# A helical minibinder against an RNA 2',3'-cyclic phosphodiesterase

The starting design is a 90-residue helical minibinder that lays its second helix across the strands of its target, an RNA 2',3'-cyclic phosphodiesterase from Evansella. Every structure and every change in binding described here is predicted, not measured.

Target sequence: MANTHHFIGISLPKSIRSNLVEIQHKLNLSHYFKKLTNASDFHITLLFLGGWNLEKKEKLWDSLHGKMEGIPPFQLSLNKISFFGKEEQPRVVWVGLEENKTLIQLHDAIIEVADIHGFELDKRPFRPHITLGKSFASKETFHYKTITDQWGKAFPVDEINLFQVIPGQSPMYKSISKIKLSR

Starting binder: MTPEEEERARSVLDTVADQLMFQLMKRLLALRAQGRPEDEAEMEEIREALIGLVPLFESYSPEEKEKFPPEYRELMRELKREYERQRRRQ

Here is the predicted structure of the unmutated complex.
């Protein structure tokens, strides 16, 4: 295999994955979107690495072991439904996260190490989220109920994952390595 | 690709799959331009991956597709024909 594709992210516990599937159903997302995120694919993206440069990615991942020792395990909570794209026909519908200082610290640490290793970085602000659906495919204007969902349940984050991306498959993402926070 | 063209395309790259698709497009077109025989296997692997991502690109609106340079859109039209050919055999 000449090339493999990767990103760094946070995997979600089973109870959260089940809750997200329930939200997909409650919002009737299959009526509006061509592609719903597979339950096994729910994640929070921290850094896209892409393909090629396997040695460089390996060096980055090794460097992160040391960097992650300074970041304790923390809690995250889901907080809202939102979207990217046009209000009437959103490109992506996602679930947001309560602001978390440690999550920002974690992302910044990963970006700092990636910059040192010469990775090209996305200049857009960090906007942590969990994608529920994409590829709007309805003739109807998107409508969703914003009040009925249950928010606020915390879940632990005690590791980061190196995910392999397998194009054209569902599920598309596979965790192939992990670094624990606070060892 | 100019910095302005890249920034324009990146404005619609919201998910890992979007970013992967764009990277694969860029790599395939760069390898085609070099025309080296030793790149043939890599180009074929990229083509297969991009064929799997045709539904993603086809889900973009016409306005969103216009964020990509013309040669990128032409590449995906080419791969769409291959994608459709494969589906007809199911």
């Amino acid at each position: 295999m000449a090339n493999t594709h990767h990103f760094i992210g946070i995997s979600l516990p089973k109870s959260i994955r089940s809750n997200l599937v329930e939200i997909q159903h409650k919002l009737n997302l299959s009526h509006y979107f061509k592609k719903l995120t597979n339950a096994s694919d729910f994640h929070i993206t921290l850094l896209f690495l892409g393909g090629w440069n396997l040695e460089k990615k390996e060096k980055l991942w090794d460097s992160l072991h040391g960097k992650m020792e300074g970041i304790p395990p923390f809690q995250l909570s889901l907080n809202k439904i939102s979207f990217f794209g046009k209000e009437e026909q959103p490109r992506v519908v996602w679930v947001g996260l309560e602001e978390n200082k440690t999550l920002i610290q974690l992302h910044d640490a990963i970006i700092e190490v990636a910059d040192i290793h010469g990775f090209e970085l996305d200049k857009r602000p960090f906007r942590p989220h969990i994608t529920l659906g994409k590829s709007f495919a309805s003739k109807e204007t998107f409508h969703y109920k914003t009040i009925t969902d249950q928010w606020g349940k915390a879940f632990p984050v005690d590791e980061i994952n190196l995910f392999q991306v397998i194009p054209g498959q569902s599920p598309m993402y596979k965790s192939i390595s992990k670094i624990k926070l606070s060892r | 690709m100019t910095p302005e063209e890249e920034e324009r395309a990146r404005s619609v790259l919201d998910t890992v799959a979007d970013q992967l698709m764009f990277q694969l497009m860029k790599r395939l077109l760069a390898l085609r331009a070099q025309g080296r025989p030793e790149d043939e296997a890599e180009m074929e692997e990229i083509r297969e991956a991009l064929i799997g991502l045709v539904p993603l690109f086809e889900s973009y609106s016409p306005e969103e597709k216009e964020k990509f340079p013309p040669e990128y859109r032409e590449l995906m039209r080419e791969l769409k024909r291959e994608y459709e050919r494969q589906r007809r055999r199911q």

On helix 2, the binder's Val16 and Leu20 rest against a largely nonpolar target surface around Phe48, while Gln23, Leu24 and Arg27 meet the target's Trp52. The preceding loop runs past the target's Arg91 and Arg124, and helices 3 and 4 add contacts alongside. Each step makes replacements in the incumbent, the best design so far.

## Helix 2 and the loop leading into it

Would V16S with L53M be predicted to tighten or loosen the grip on the target? Loosen it greatly. In the incumbent, Val16 nestles among the target's Phe7, Thr45, Phe48 and Tyr173, and Leu53 touches its Pro167. The variant cannot be placed reliably. A small polar serine may suit that aromatic pocket poorly, though methionine could share the blame.

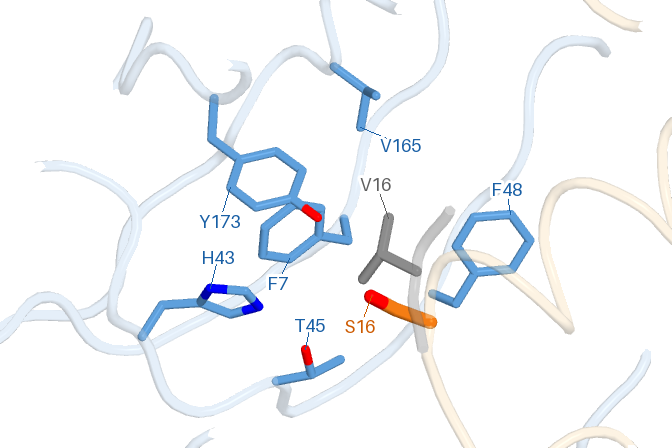
V16S near the target's Phe7, Thr45, Phe48 and Tyr173, with the old side chain gray, the new one orange and target residues blue. Dashes in these pictures mark polar contacts in a single prediction; the text goes by what most predictions agree on, which may be fewer bonds.

Does D14P with L24M favour or disfavour predicted binding? It disfavours it. Pro14 still touches the target's Phe84 but gives up aspartate's contact with Val92 and salt bridge to Arg91. Met24 keeps the target's His5 and loses Trp52. Either loss could matter.

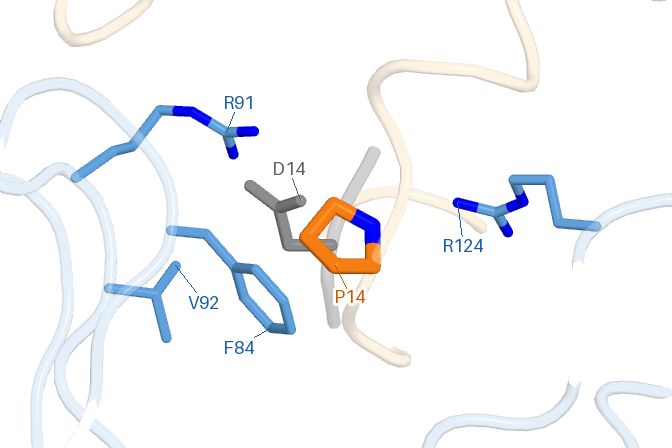
D14P beside the target's Phe84, Arg91, Val92 and Arg124.

For modelled binding, is the L13P variant an upgrade or a downgrade? A severe downgrade. The backbone hydrogen bond from position 13 to the target's Arg124 survives, and the contacts do not explain so large a loss. Proline's ring may restrict the shape this loop needs.

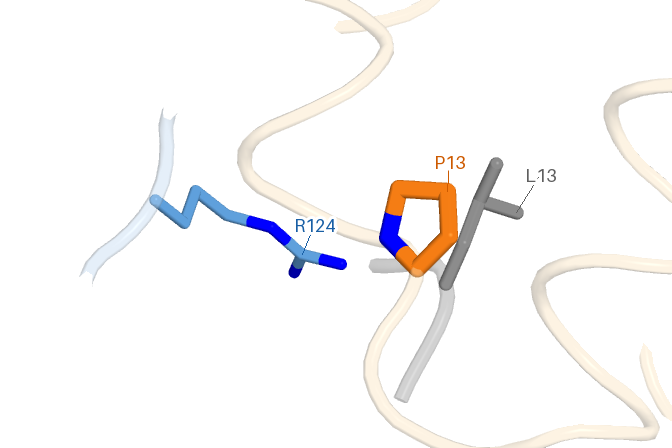
L13P beside the target's Arg124.

Following L20F and E64Y, how does the binder compare with the incumbent? It is predicted to bind far worse. Leu20 fits among the target's His5, Phe48, Val165 and Pro167, and Glu64 pairs with its Arg91. No dependable pose emerges for the variant. Phenylalanine may crowd the first site, while tyrosine removes the charge at the second.

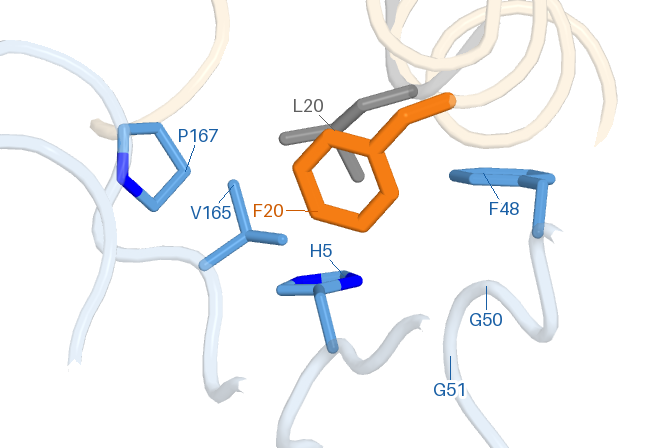
L20F, laid onto the earlier design's pose, among the target's His5, Phe48, Val165 and Pro167.

## Around helices 2 and 3

Would A17L tighten or loosen the modelled grip? Neither, likely. Ala17 only grazes the target's Met172 and Tyr173. Leucine makes fuller contact with Met172, but the binder's Leu20 and Leu56 slip from the target's Phe48 and Lys134, respectively. Nonpolar bulk here seems to bring no net benefit.

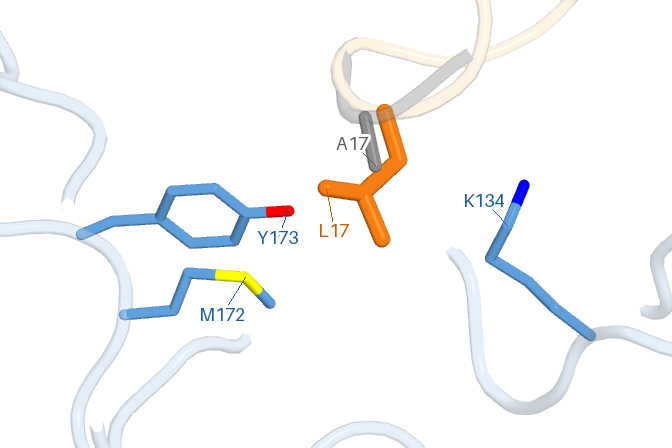
A17L near the target's Lys134, Met172 and Tyr173.

Is L13Y with G52R expected to favour binding or disfavour it? Disfavour it. Tyr13 retains the backbone bond to the target's Arg124, and Arg52 leans on its Gly168, which glycine only brushed. The binder's Leu56 leaves the target's Lys134, but the contacts offer no clear cause. Both larger side chains are left behind.

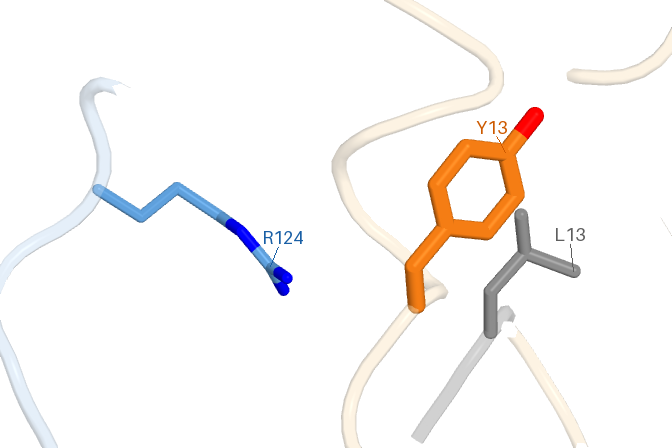
L13Y beside the target's Arg124.

Is the variant with R27P and A49E a predicted upgrade or downgrade? A large downgrade. Pro27 still meets the target's Trp52, but proline tends to disrupt a helix. Glu49 abandons alanine's contact with the target's Pro167 and only skims Asn3 and His5. A distorted helix and a poorly partnered charge are both plausible causes.

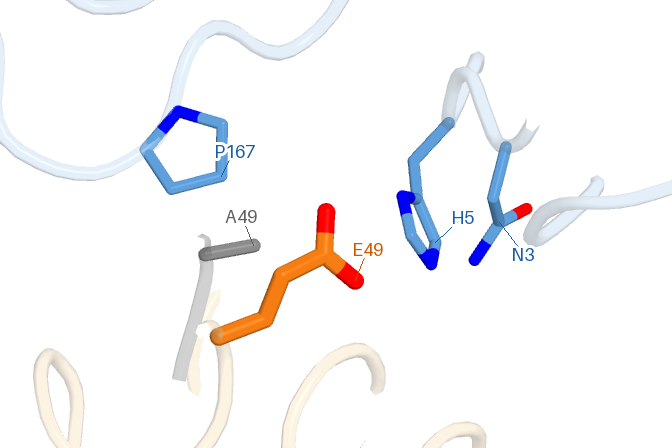
A49E near the target's Asn3, His5 and Pro167.

After L20R and L24K, how does computed binding compare with the incumbent's? It is far worse. Both leucines lie against the target's His5, with Leu20 also meeting Phe48, Val165 and Pro167, and Leu24 meeting Trp52. The variant's position becomes uncertain, perhaps because covering charges with this largely nonpolar surface is costly.

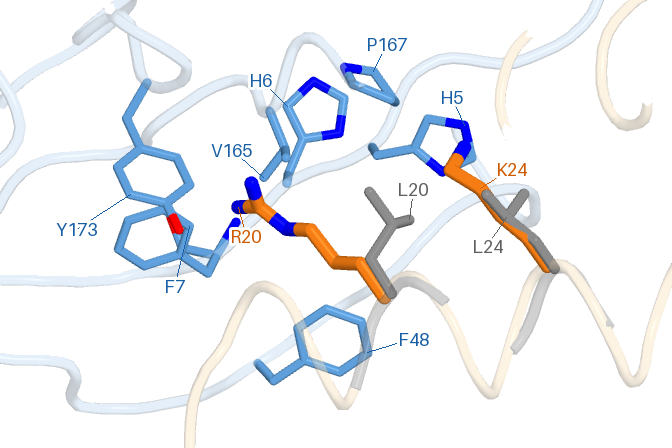
L20R and L24K, laid onto the earlier design's pose, near the target's His5, Phe48, Val165 and Pro167.

## The side facing the target's Lys134 and Ser135

Would A17E with Q19K be expected to tighten or loosen the grip? Tighten it. Where alanine made little contact, Glu17 forms salt bridges with the target's Lys35 and Lys134 and lies against Met172. Lys19 keeps glutamine's contact with the target's Phe48, though it brings a positive charge near Arg124. The salt bridges look the likelier source of the gain, but neither replacement is tested alone. Both enter the incumbent.

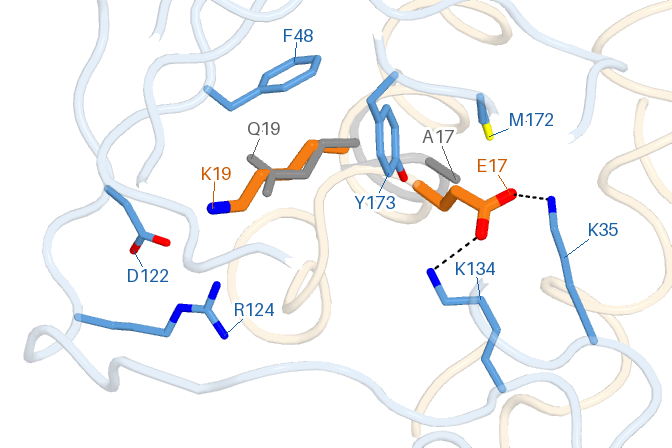
A17E and Q19K among the target's Lys35, Phe48, Arg124, Lys134 and Met172.

Does D14E with E17R favour or disfavour modelled binding? It strongly disfavours it. In the incumbent, Asp14 pairs with the target's Arg91 and Arg124, and Glu17 with its Lys35 and Lys134. The variant yields no trustworthy arrangement. Arginine would plausibly be repelled by those lysines, and the longer acid at 14 may also fit badly.

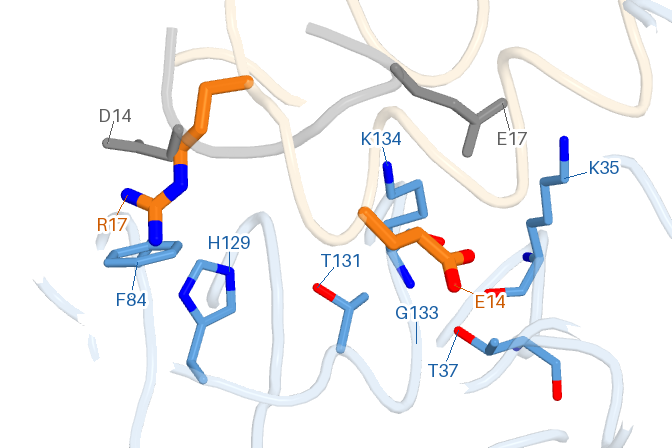
D14E and E17R, laid onto the earlier design's pose, near the target's Lys35, Phe84, His129 and Lys134.

For predicted binding, is the S59A variant an upgrade or a downgrade? An upgrade. Both residues touch the target's Ser135, so the contacts do not explain the gain. Ser59's initial hydrogen bond is already absent in the incumbent, and alanine may help by shedding an unpartnered hydroxyl or steadying helix 3. Ala59 is carried forward.

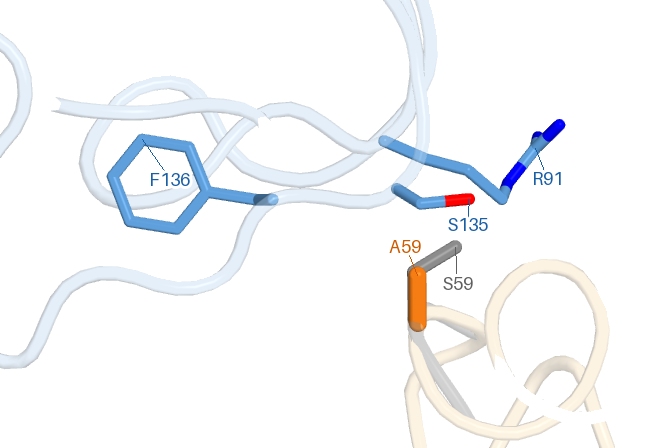
S59A near the target's Arg91, Ser135 and Phe136.

## Along the face of helix 2

Following L20A and E45Q, how does the binder compare with the incumbent? It is computed to bind worse. Ala20 keeps the target's His5 but cannot reach Pro167, and Gln45 trades a hydrogen bond to the target's Asn3 for contact with Met1. The binder's Arg10, Ser11 and Leu13 also lose backbone bonds to the target's Arg124. An underfilled site at 20 is one possible cause.

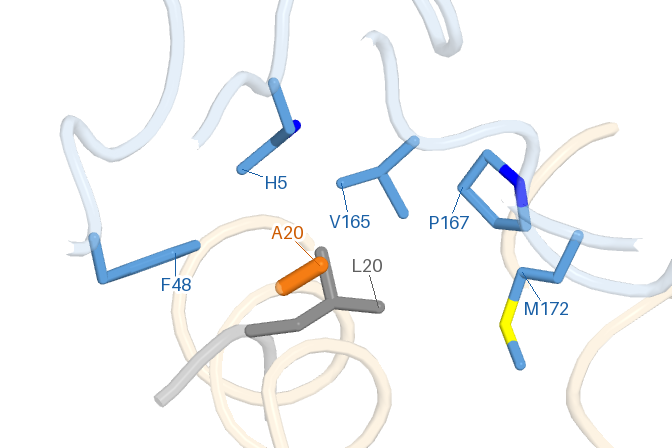
L20A among the target's His5, Phe48, Val165, Pro167 and Met172.

Would E17D tighten or loosen the predicted grip? Probably neither. The shorter acid keeps the salt bridge to the target's Lys134 and the contact with Met172, loses Lys35, and gains a hydrogen bond to Tyr173. The exchange appears even, and Glu17 stays.

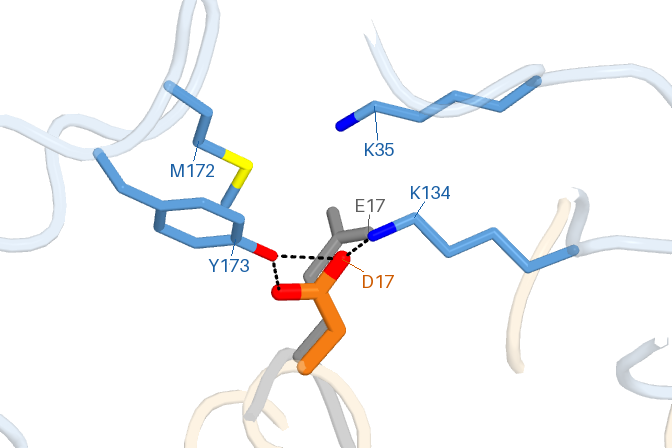
E17D among the target's Lys35, Lys134, Met172 and Tyr173.

Does L20Q favour or disfavour computed binding? It disfavours it. Glutamine keeps the target's His5 and touches Phe48 in place of Pro167, while the binder's Val16 loses the target's Tyr173. This replacement comes alone, and it suggests that a polar amide serves the site less well than leucine's branched hydrocarbon.

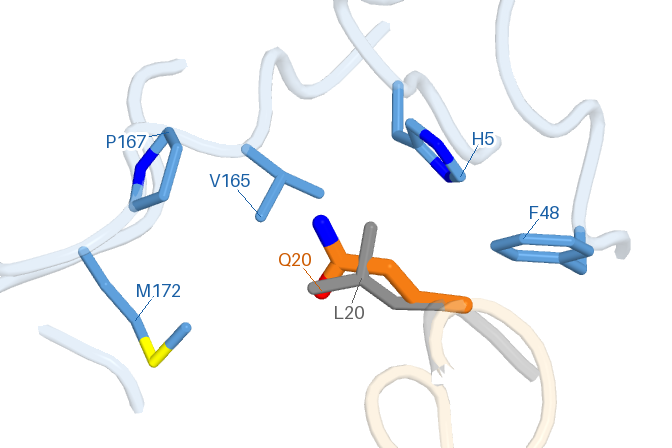
L20Q among the target's His5, Phe48, Val165, Pro167 and Met172.

## Polar positions from helix 1 to helix 2

Is the E6K variant an upgrade or a downgrade in predicted binding? Neither; a sideways move. Glu6 sits near the like-charged Glu120 of the target, and lysine turns that pairing into a salt bridge. Water may screen these charges enough that the switch matters little. Glu6 remains.

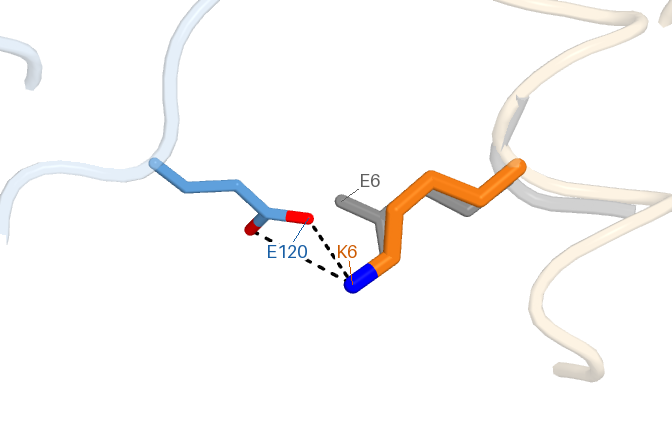
E6K beside the target's Glu120.

With D14G and Q23S, how does the binder compare with the incumbent? It is predicted to bind comparably. Gly14 loses the salt bridges to the target's Arg91 and Arg124 and scarcely reaches Phe84. Ser23 exchanges glutamine's contacts with the target's Phe48 and Trp52 for a hydrogen bond to His5. The effects may cancel, or both may be small. The incumbent stands.

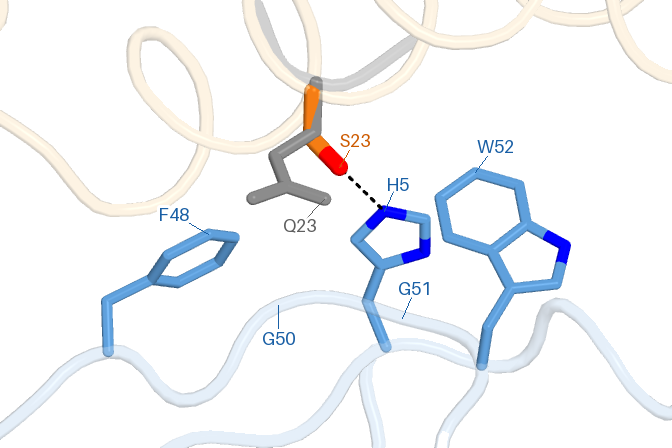
Q23S near the target's His5, Phe48, Gly51 and Trp52.

Would D18E with Q23S tighten or loosen the modelled grip? Tighten it. Ser23 again bonds to the target's His5, this time with Asp14 in place. Glu18 preserves aspartate's salt bridge to the target's Arg91, against which the binder's Glu64 now also rests. Serine's bond or glutamate's longer reach could be responsible, since neither is isolated. Both are kept.

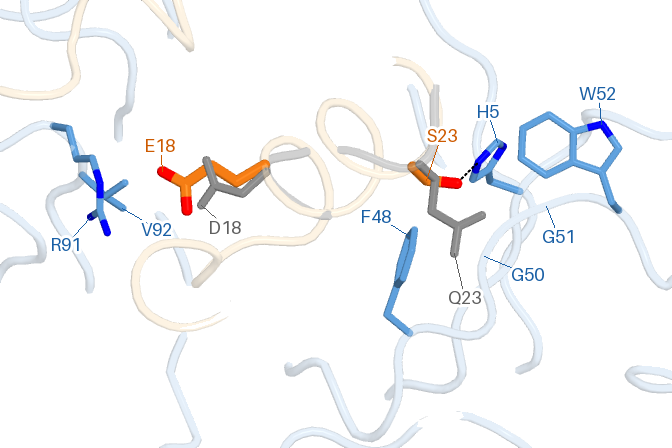
Q23S and D18E near the target's His5, Phe48, Trp52 and Arg91.

## The whole interface

The best design carries A17E, D18E, Q19K, Q23S and S59A. It is predicted to bind far better than the start, and its interface is modelled with confidence.

Final binder: MTPEEEERARSVLDTVEEKLMFSLMKRLLALRAQGRPEDEAEMEEIREALIGLVPLFEAYSPEEKEKFPPEYRELMRELKREYERQRRRQ

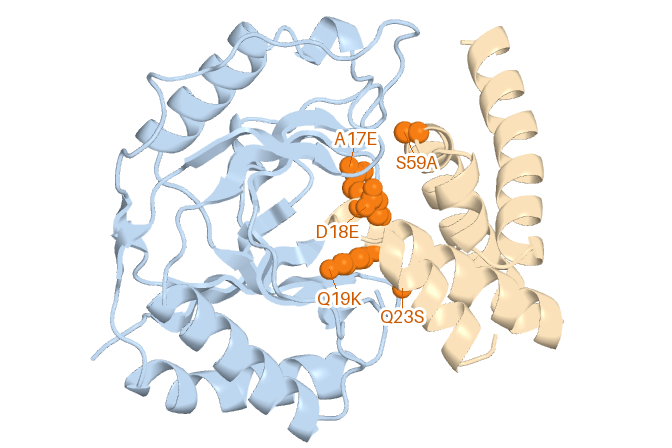
The final complex, with the target pale blue, the binder pale orange and side chains that differ from the start as orange spheres.

## What this target wants

The predictions favour a nonpolar centre on binder helix 2: Val16 in the target's aromatic pocket, Leu20 against His5 and Pro167, and Leu24 beside His5. The evidence is most direct at 20, where glutamine alone costs predicted binding. Larger, smaller and charged residues there also fare worse, though always alongside another replacement.

Around that centre, they favour acids facing the target's positive charges: glutamate or aspartate at 17 for Lys134, and Asp14 and Glu18 for Arg91, although Asp14 may be dispensable. Alanine is preferred to serine at 59. Ser23, bonded to the target's His5, and Lys19 belong to successful pairs without proof of their separate worth.

The predictions argue against proline at binder position 13 and, less directly, against proline in helix 2, polar or charged residues in the nonpolar centre, and a positive charge at 17. A new contact alone is no assurance of better predicted binding, as Leu17 and Lys6 show.